Researcher: The target is a nitrogen regulatory protein from Alphaproteobacteria.

Its sequence: MEIHKILSLETIVSDLKVSGKKHLFQELSQKASQIVGIKDRVILRTLLDREKLGTTGIGQGVAIPHGKISELKNSIGFFARLIDPIEFEAVDEKPVDLIFLLLAPEDANAENLKTLAKISRMLRDKNLCDKIRGSVGNDALFSVLTDSLTSYAA

The starting binder: NILKKIKKIAKDIRKKAKKKGMSAEDVDDLLMKKLKKAFKDDDSDEYVFIFTSDILTFLLAWEDADDEESEKKAEKKYLKNAKKIVKALAKNQ

In silico complex, binder last:
């Protein structure tokens, strides 16, 4: 699995300030648009449509919004840590401060499902989340994430 | 009934993972296999993509549960979320 290859320093936002779920998706869609060259309205619609089906907040302050984008060739991941937790209607009813966004191509379903599962398990690890919340700056956060993704994938 | 299938899949996986000490990758592969089988008539990998996160959240909440009350609480929250997803999917058909 190539989980450590779907994140890069440019896809990490260590201290993002947003006012709520829609604002978060707008900011993430704009960031993703800049990197993948797909219109932010397309990305935003995909994320909003997925969230309408049910929360992607998996508990313990973590959400994993995800969606398929037909113009993508490869999966790409984004990670944001929020300055202030936001209401997300998560399954444990706690606010969310850790966001892993997964954008995937339409035709890589088996690989995308494996990626989603590994991310979900990784971010349920309390020790890892403590390290993430204690990291200072994008470089440290990226290092913690990529070291953990490499170890978890092995 | 979709809800019954999803609940059965989650319970079957939890039971097998406890008994055999399966690796995380083995659990994930089994989940994806069972979900694809359950939704074969729709040919929609989107449903499998959506329910993977939901069932994993349930399985992990069960692993964290220390007693019968905590297990029932986790199951109740999972079923509430699964019902929302099934209802939304029916509207989009």
């Amino acid at each position: 699995m190539e989980i450590h290859k779907i994140l890069s320093l440019e896809t990490i936002v260590s201290d993002l300030k947003v006012s709520g779920k829609k604002h978060l998706f707008q900011e993430l869609s704009q960031k993703a648009s800049q990197i993948v060259g797909i219109k932010d309205r397309v990305i935003l619609r995909t994320l909003l449509d997925r969230e309408k089906l049910g929360t992607t907040g998996i508990g313990q302050g973590v959400a994993i919004p995800h969606g398929k984008i037909s113009e993508l060739k490869n999966s790409i991941g984004f990670f944001a840590r929020l300055i202030d937790p936001i209401e997300f209607e998560a399954v444990d009813e706690k606010p969310v401060d850790l966001i892993f966004l997964l954008l995937a191509p339409e035709d890589a379903n088996a690989e995308n499902l494996k990626t989603l599962a590994k991310i979900s398990r990784m971010l349920r690890d309390k020790n890892l989340c403590d390290k993430i919340r204690g990291s200072v700056g994008n470089d440290a956060l990226f290092s913690v994430l990529t070291d953990s993704l490499t170890s978890y994938a092995a | 009934n979709i809800l019954k299938k999803i609940k059965k899949i989650a319970k079957d996986i939890r039971k097998k993972a406890k008994k055999k000490g399966m690796s995380a990758e083995d659990v994930d592969d089994l989940l994806m296999k069972k979900l694809k089988k359950a939704f074969k008539d729709d040919d929609s990998d989107e449903y499998v993509f959506i329910f993977t996160s939901d069932i994993l959240t349930f399985l992990l909440a069960w692993e964290d549960a220390d007693d019968e009350e905590s297990e029932k609480k986790a199951e109740k929250k999972y079923l509430k979320n699964a019902k929302k997803i099934v209802k939304a999917l029916a509207k989009n058909q």

Modeller: Every binding verdict here, like every structure, comes from a computed prediction of the interface rather than a measurement.

Researcher: How would binding shift if the binder took on Asp29 to Tyr and Phe49 to Val?

Modeller: It would likely weaken. Asp29 pairs with the target's Lys114, while Phe49 rests against its His66, Asn112, Leu113 and Leu116. The mutant has no reliable placement, perhaps for want of the charge, the ring or both.

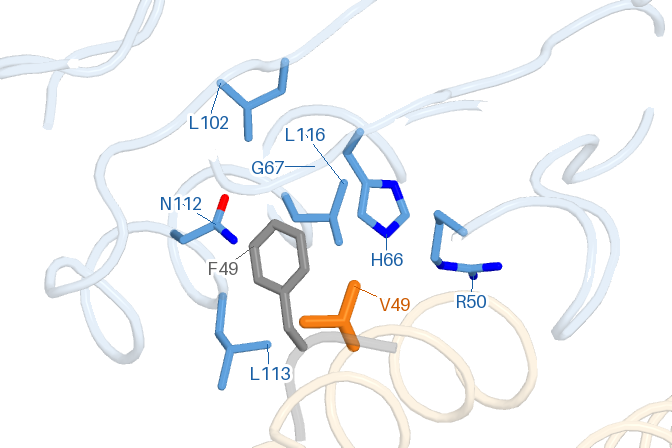
Phe49 to Val, with the old side chain gray, the new one orange, and target residues including His66 and Leu113 blue. Here and below, any dashes link polar atoms that lie close in one sampled model; the text goes by what most predictions agree on, which may be fewer bonds.

Researcher: Estimate whether Ala24 to Asn, Ala61 to Leu and Asp64 to Glu improve, impair or maintain binding.

Modeller: They likely improve it, and all three enter the baseline. Leu61 reaches the target's Val91, where alanine had no lasting contact. Asn24 stays against target Arg121, while Glu64 gives up a salt bridge to target Arg124 and grazes Gln60. The added hydrophobic contact may help, though no swap is isolated.

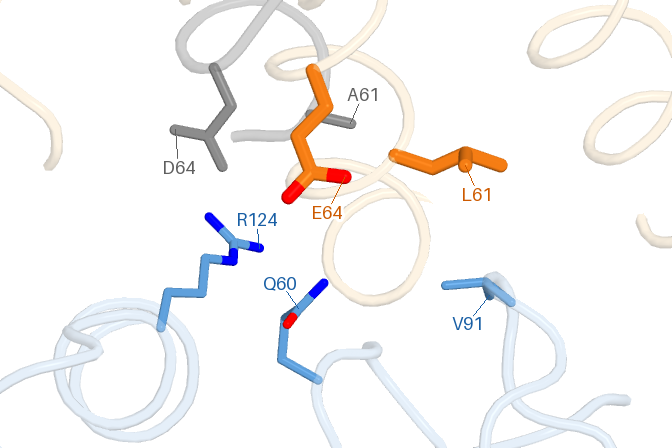
Asp64 to Glu and Ala61 to Leu, with target Gln60, Val91 and Arg124.

Researcher: Is binding diminished with Phe49 to Tyr and Leu61 to Gln?

Modeller: Yes, sharply, by prediction. Phe49 lies against target His66, Lys68 and Leu113, and Leu61 against target Val91, but the mutant cannot be placed with confidence. Polar glutamine may suit valine poorly; neither swap can be blamed separately.

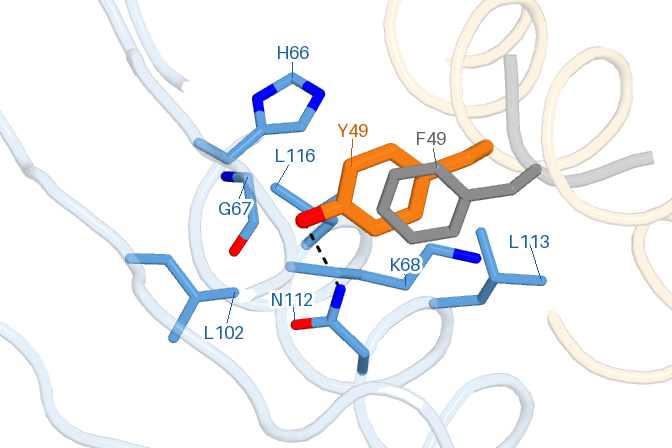
Phe49 to Tyr, with target His66, Lys68 and Leu113.

Researcher: Would I regret ordering Phe49 to Lys with Lys77 to Asp?

Modeller: Probably; predicted binding gets far worse, with no dependable arrangement. Lys77 bonds to the target's Val91 backbone and Glu93 side chain, which aspartate could repel. At 49, a charge replaces a well-packed ring.

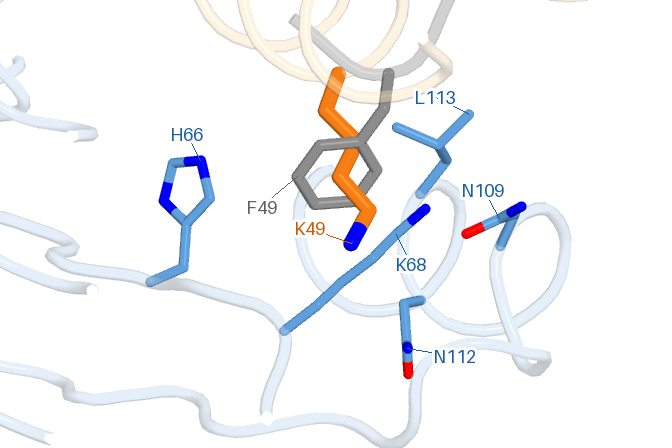
Phe49 to Lys, with target His66, Lys68 and Leu113.

Researcher: Is binding worse or better with Leu56 to Ile, Leu60 to Phe and Glu64 to Arg?

Modeller: Worse, as modelled. Positions 56 and 60 still meet target Ala117 and Arg124, but Arg64 finds no steady partner. Among shifts elsewhere, binder Ser53 and Lys77 lose hydrogen bonds, suggesting that the new side chains alter the seating.

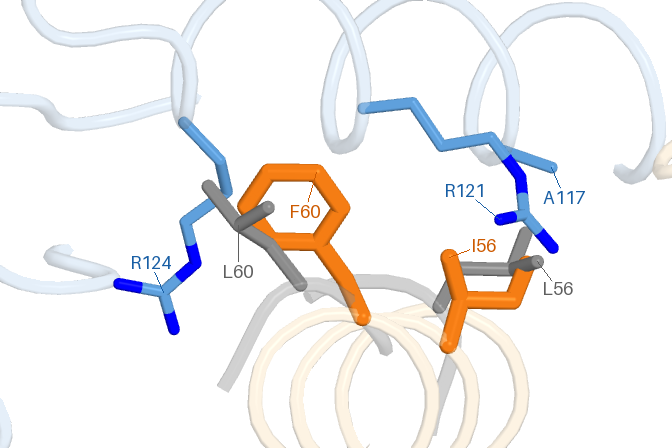
Leu60 to Phe and Leu56 to Ile near target Ala117, Arg121 and Arg124, with the old binder overlaid on the new pose.

Researcher: Say we engineer in Ile50 to Asp, Phe58 to Ile and Ala88 to Trp. Gain, loss or no real change?

Modeller: A large predicted loss, leaving the docking uncertain. Ile50 and, faintly, Ala88 touch target Leu53, while Phe58 covers target Val91. A charge beside leucine is plausibly costly, though either other swap could contribute.

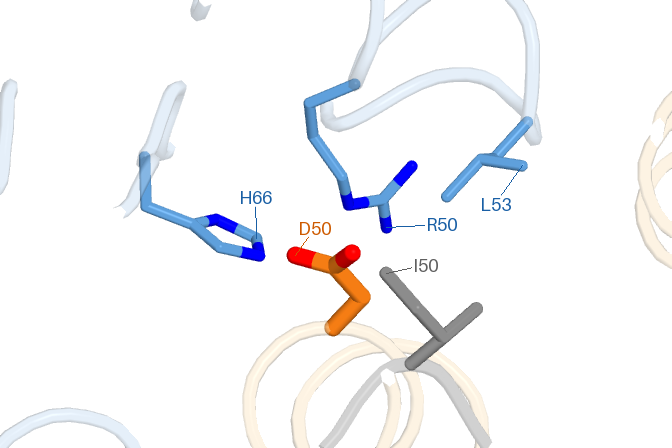
Ile50 to Asp, with target Arg50, Leu53 and His66.

Researcher: How would binding shift with Asp28 to Trp, Val48 to Trp and Ile50 to Leu?

Modeller: It would likely weaken greatly. Asp28 forms a salt bridge with target Arg121, which tryptophan cannot supply. Val48 and Ile50 border the target's Leu113 and Leu53. Crowding is possible, but no trustworthy complex emerges to show it.

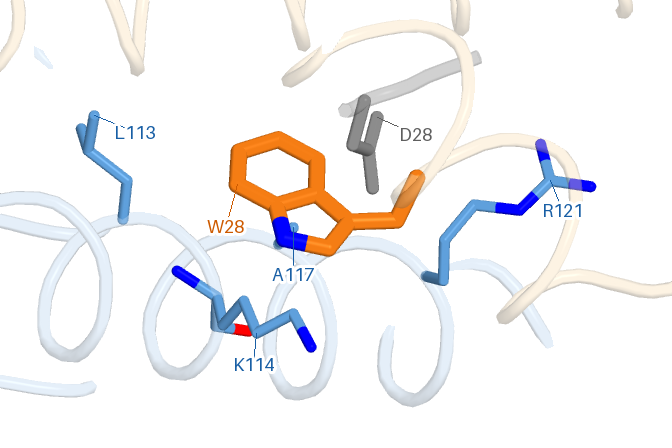
Asp28 to Trp, with target Lys114, Ala117 and Arg121.

Researcher: Does Glu63 to Tyr improve, impair or maintain binding?

Modeller: It likely impairs it. Glu63 pairs with target Arg124, whereas tyrosine holds nothing consistently. The binder shifts, and its Phe58 and Leu61 leave target Val91, so the charge pair may help position this helix.

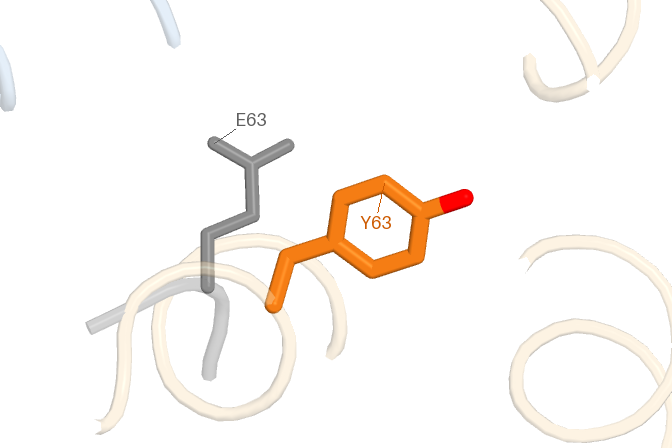
Glu63 to Tyr, with the old binder overlaid on the new pose and no target residue near enough to draw.

Researcher: Is binding diminished in the mutant with Asp45 to Gln and Phe58 to Ile?

Modeller: Yes, it is expected to fall. Either residue at 45 merely brushes target Asn109, but Ile58 loses the ring's contact with target Val91, perhaps through shorter reach. Binder Ser53 also loses its hydrogen bonds to target Arg50 and His66.

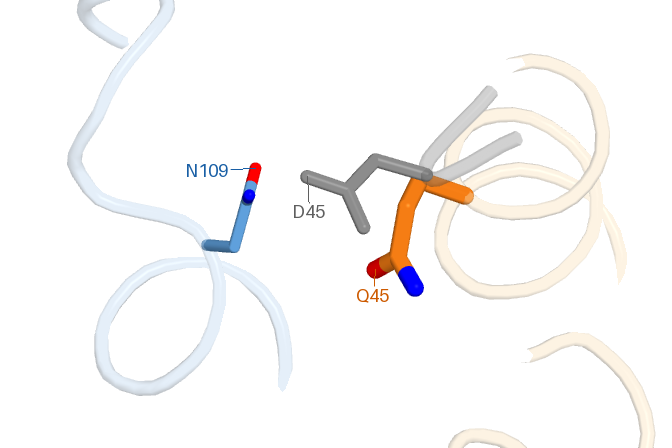
Asp45 to Gln, with target Asn109.

Researcher: Would I regret ordering Asp29 to Glu with Leu60 to Arg?

Modeller: Probably; computed binding is much worse, and the placement is unresolved. Glu29 keeps the charge that pairs with target Lys114. Leu60, however, leans on target Arg124, where another arginine could bring repulsion.

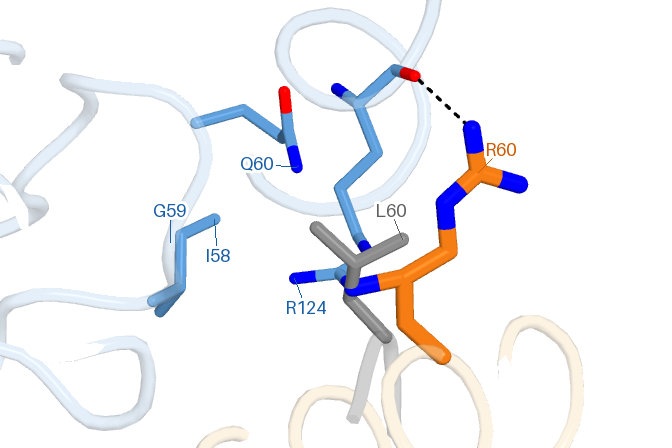
Leu60 to Arg, with target Ile58, Gly59, Gln60 and Arg124.

Researcher: Worse or better with Phe58 to Ala and Leu59 to Thr?

Modeller: Worse, by prediction. Position 59 has no regular partner either way, while Ala58 loses target Val91. That again suggests 58 needs a large side chain, although threonine could also unsettle the helix.

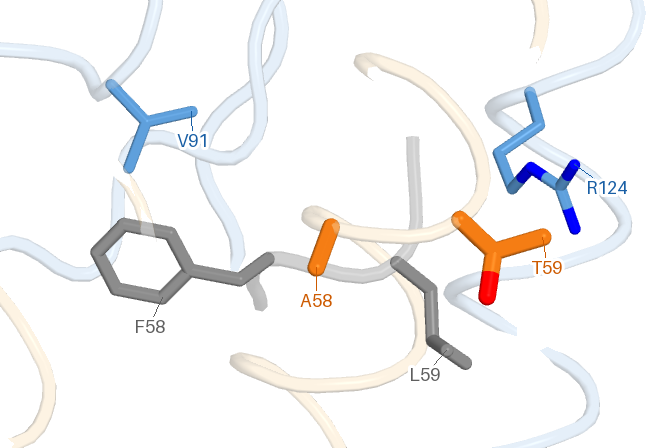
Phe58 to Ala and Leu59 to Thr, with target Val91 and Arg124.

Researcher: Say we introduce Asn24 to Asp, Met32 to Leu and Thr57 to Ile. Gain, loss or no real change?

Modeller: A predicted loss. Asp24 adds a salt bridge to target Arg121, Leu32 keeps methionine's partners, and Ile57 adds target Val91. Yet binder Phe58 loses that valine, and Ser53 and Lys77 lose polar links. The local gains may come at their expense.

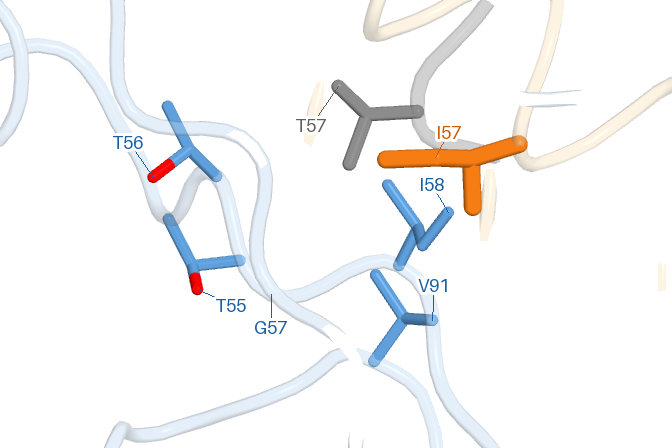
Thr57 to Ile, with target Ile58 and Val91.

Researcher: How would binding shift with Asn24 to Glu alone?

Modeller: It would likely weaken. A salt bridge to target Arg121 appears again, but the binder moves, breaking its links from Ser53 to target His66 and from Lys77 to target Val91 and Glu93. An acid here may pull it out of register.

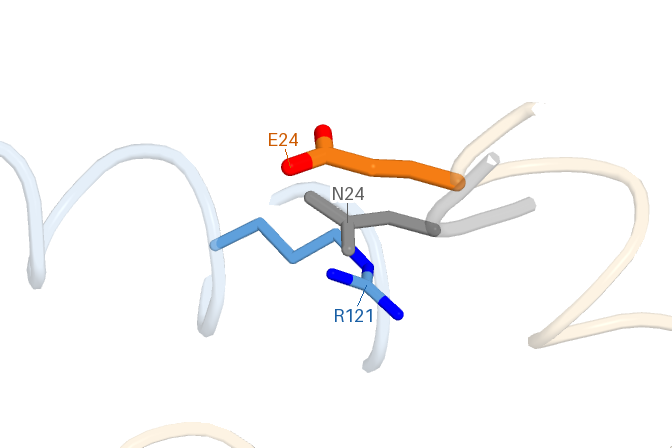
Asn24 to Glu, with target Arg121.

Researcher: Estimate whether Asp45 to Tyr with Phe49 to Tyr improves, impairs or maintains binding.

Modeller: It likely improves, and both join the baseline. Tyr45 settles against target Asn109, which aspartate only skimmed. Tyr49 preserves the ring's packing, and binder Ser44 gains a backbone hydrogen bond to target Lys68. The earlier Tyr49 mutant may therefore suffer more from its Gln61.

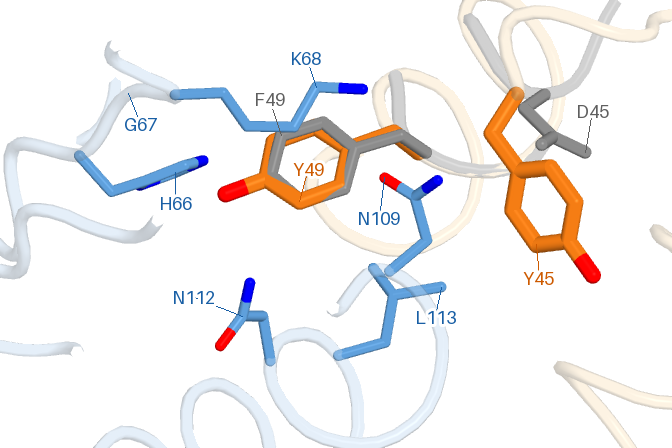
Phe49 to Tyr and Asp45 to Tyr, with target His66, Lys68, Asn109 and Leu113.

Researcher: Is binding diminished with Asn81 to Ser?

Modeller: No; it is predicted to strengthen, so Ser81 stays. Neither residue steadily touches the target. Binder Leu56 gains target Leu116, and Leu60 gains target Gly59 and Gln60, while other contacts lapse. The contacts offer no clear cause.

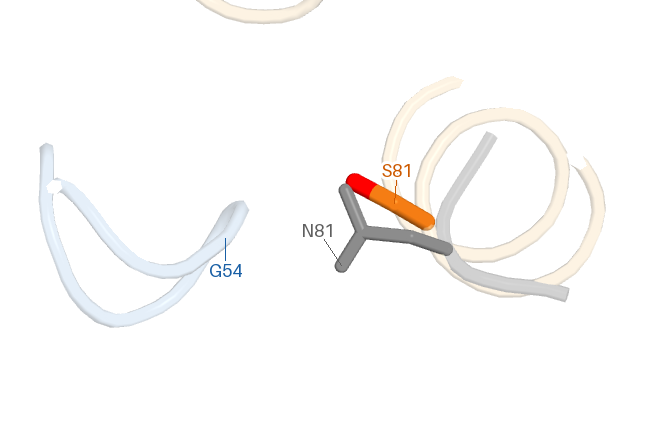
Asn81 to Ser, with target Gly54.

Researcher: Would I regret ordering Met32 to Leu by itself?

Modeller: Probably; modelled binding gets worse. Leucine keeps target Leu113 and Lys114 and adds Ala110, but binder Tyr49 loses its hydrogen bond to target Asn112. Flexible, unbranched methionine may fit better.

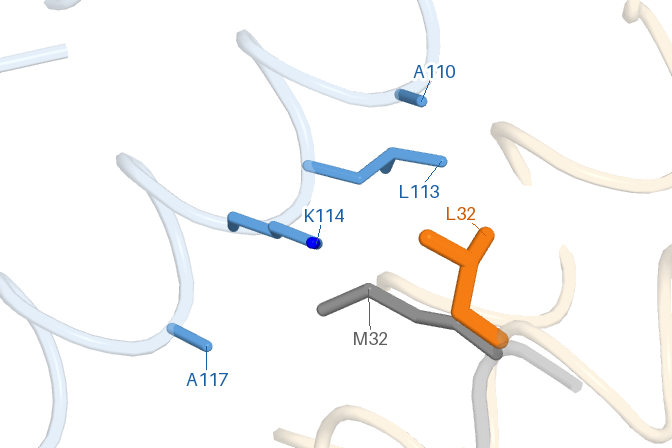
Met32 to Leu, with target Ala110, Leu113 and Lys114.

Researcher: Worse or better with Ala38 to Phe, Tyr45 to Ser and Lys77 to Ile?

Modeller: Far worse, as computed. Position 38 stays off the interface, and Ser45 trades packing for a hydrogen bond to target Asn109. Ile77 touches target Val91 but cannot bond to its backbone or pair with Glu93. Both losses plausibly matter.

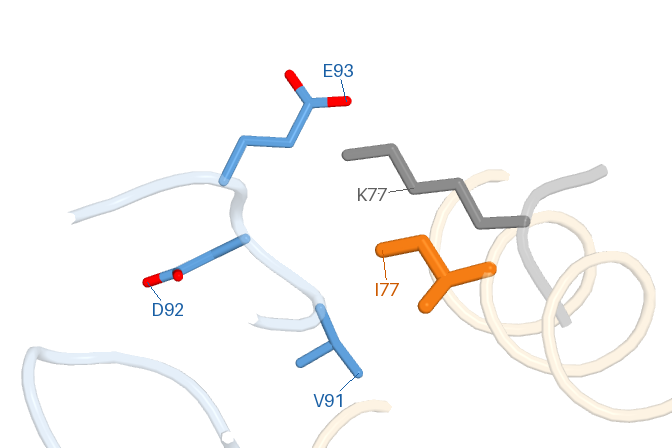
Lys77 to Ile, with target Val91, Asp92 and Glu93.

Researcher: Say we engineer in Val27 to Glu. Gain, loss or no real change?

Modeller: A large predicted loss, with no convincing bound structure. Val27 only grazes target Arg121, so direct contacts explain little; the charge might disturb the binder's own packing.

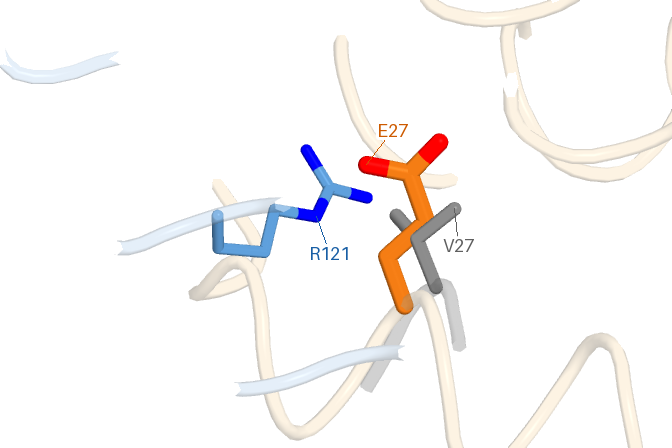
Val27 to Glu near target Arg121, with the mutant overlaid on the earlier design's pose.

Researcher: Which design comes out best?

Modeller: The one carrying Asn24, Tyr45, Tyr49, Leu61, Glu64 and Ser81. Its interface is confidently modelled, and it is predicted to bind far better than the start.

Its sequence: NILKKIKKIAKDIRKKAKKKGMSNEDVDDLLMKKLKKAFKDDDSYEYVYIFTSDILTFLLLWEEADDEESEKKAEKKYLKSAKKIVKALAKNQ

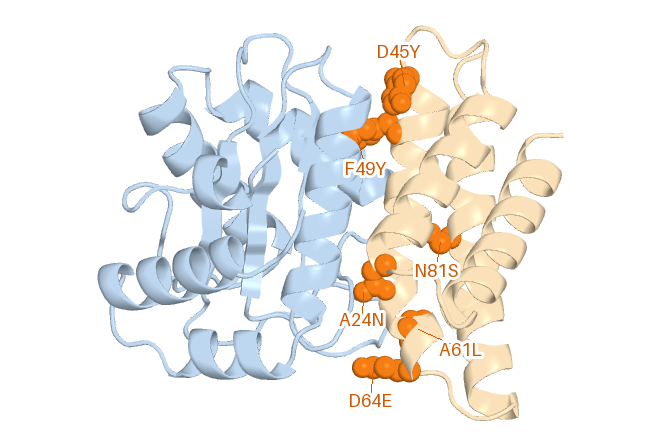
The whole final complex, target pale blue and binder pale orange, with side chains that differ from the start as orange spheres.

Researcher: What does this target want from a binder?

Modeller: The predictions favor an aromatic ring at binder position 49 against target His66, Lys68 and Leu113, with methionine at 32 and tyrosine at 45 alongside. They favor large hydrophobic residues at 58 and 61 over target Val91, and nonpolar ones at 50, 56 and 60 against target Leu53, Ala117 and Arg124.

Around that packing, they favor binder Asp28 facing target Arg121, Ser53 bonding to target Arg50 and His66, and Lys77 reaching the target's Val91 backbone and Glu93, with glutamate kept at 63.

They disfavor acids at binder positions 24 and 27 and, judging from combined swaps, charges at 49, 50 or 60 and smaller side chains at 49 or 58. A new contact tends not to pay when it displaces established ones.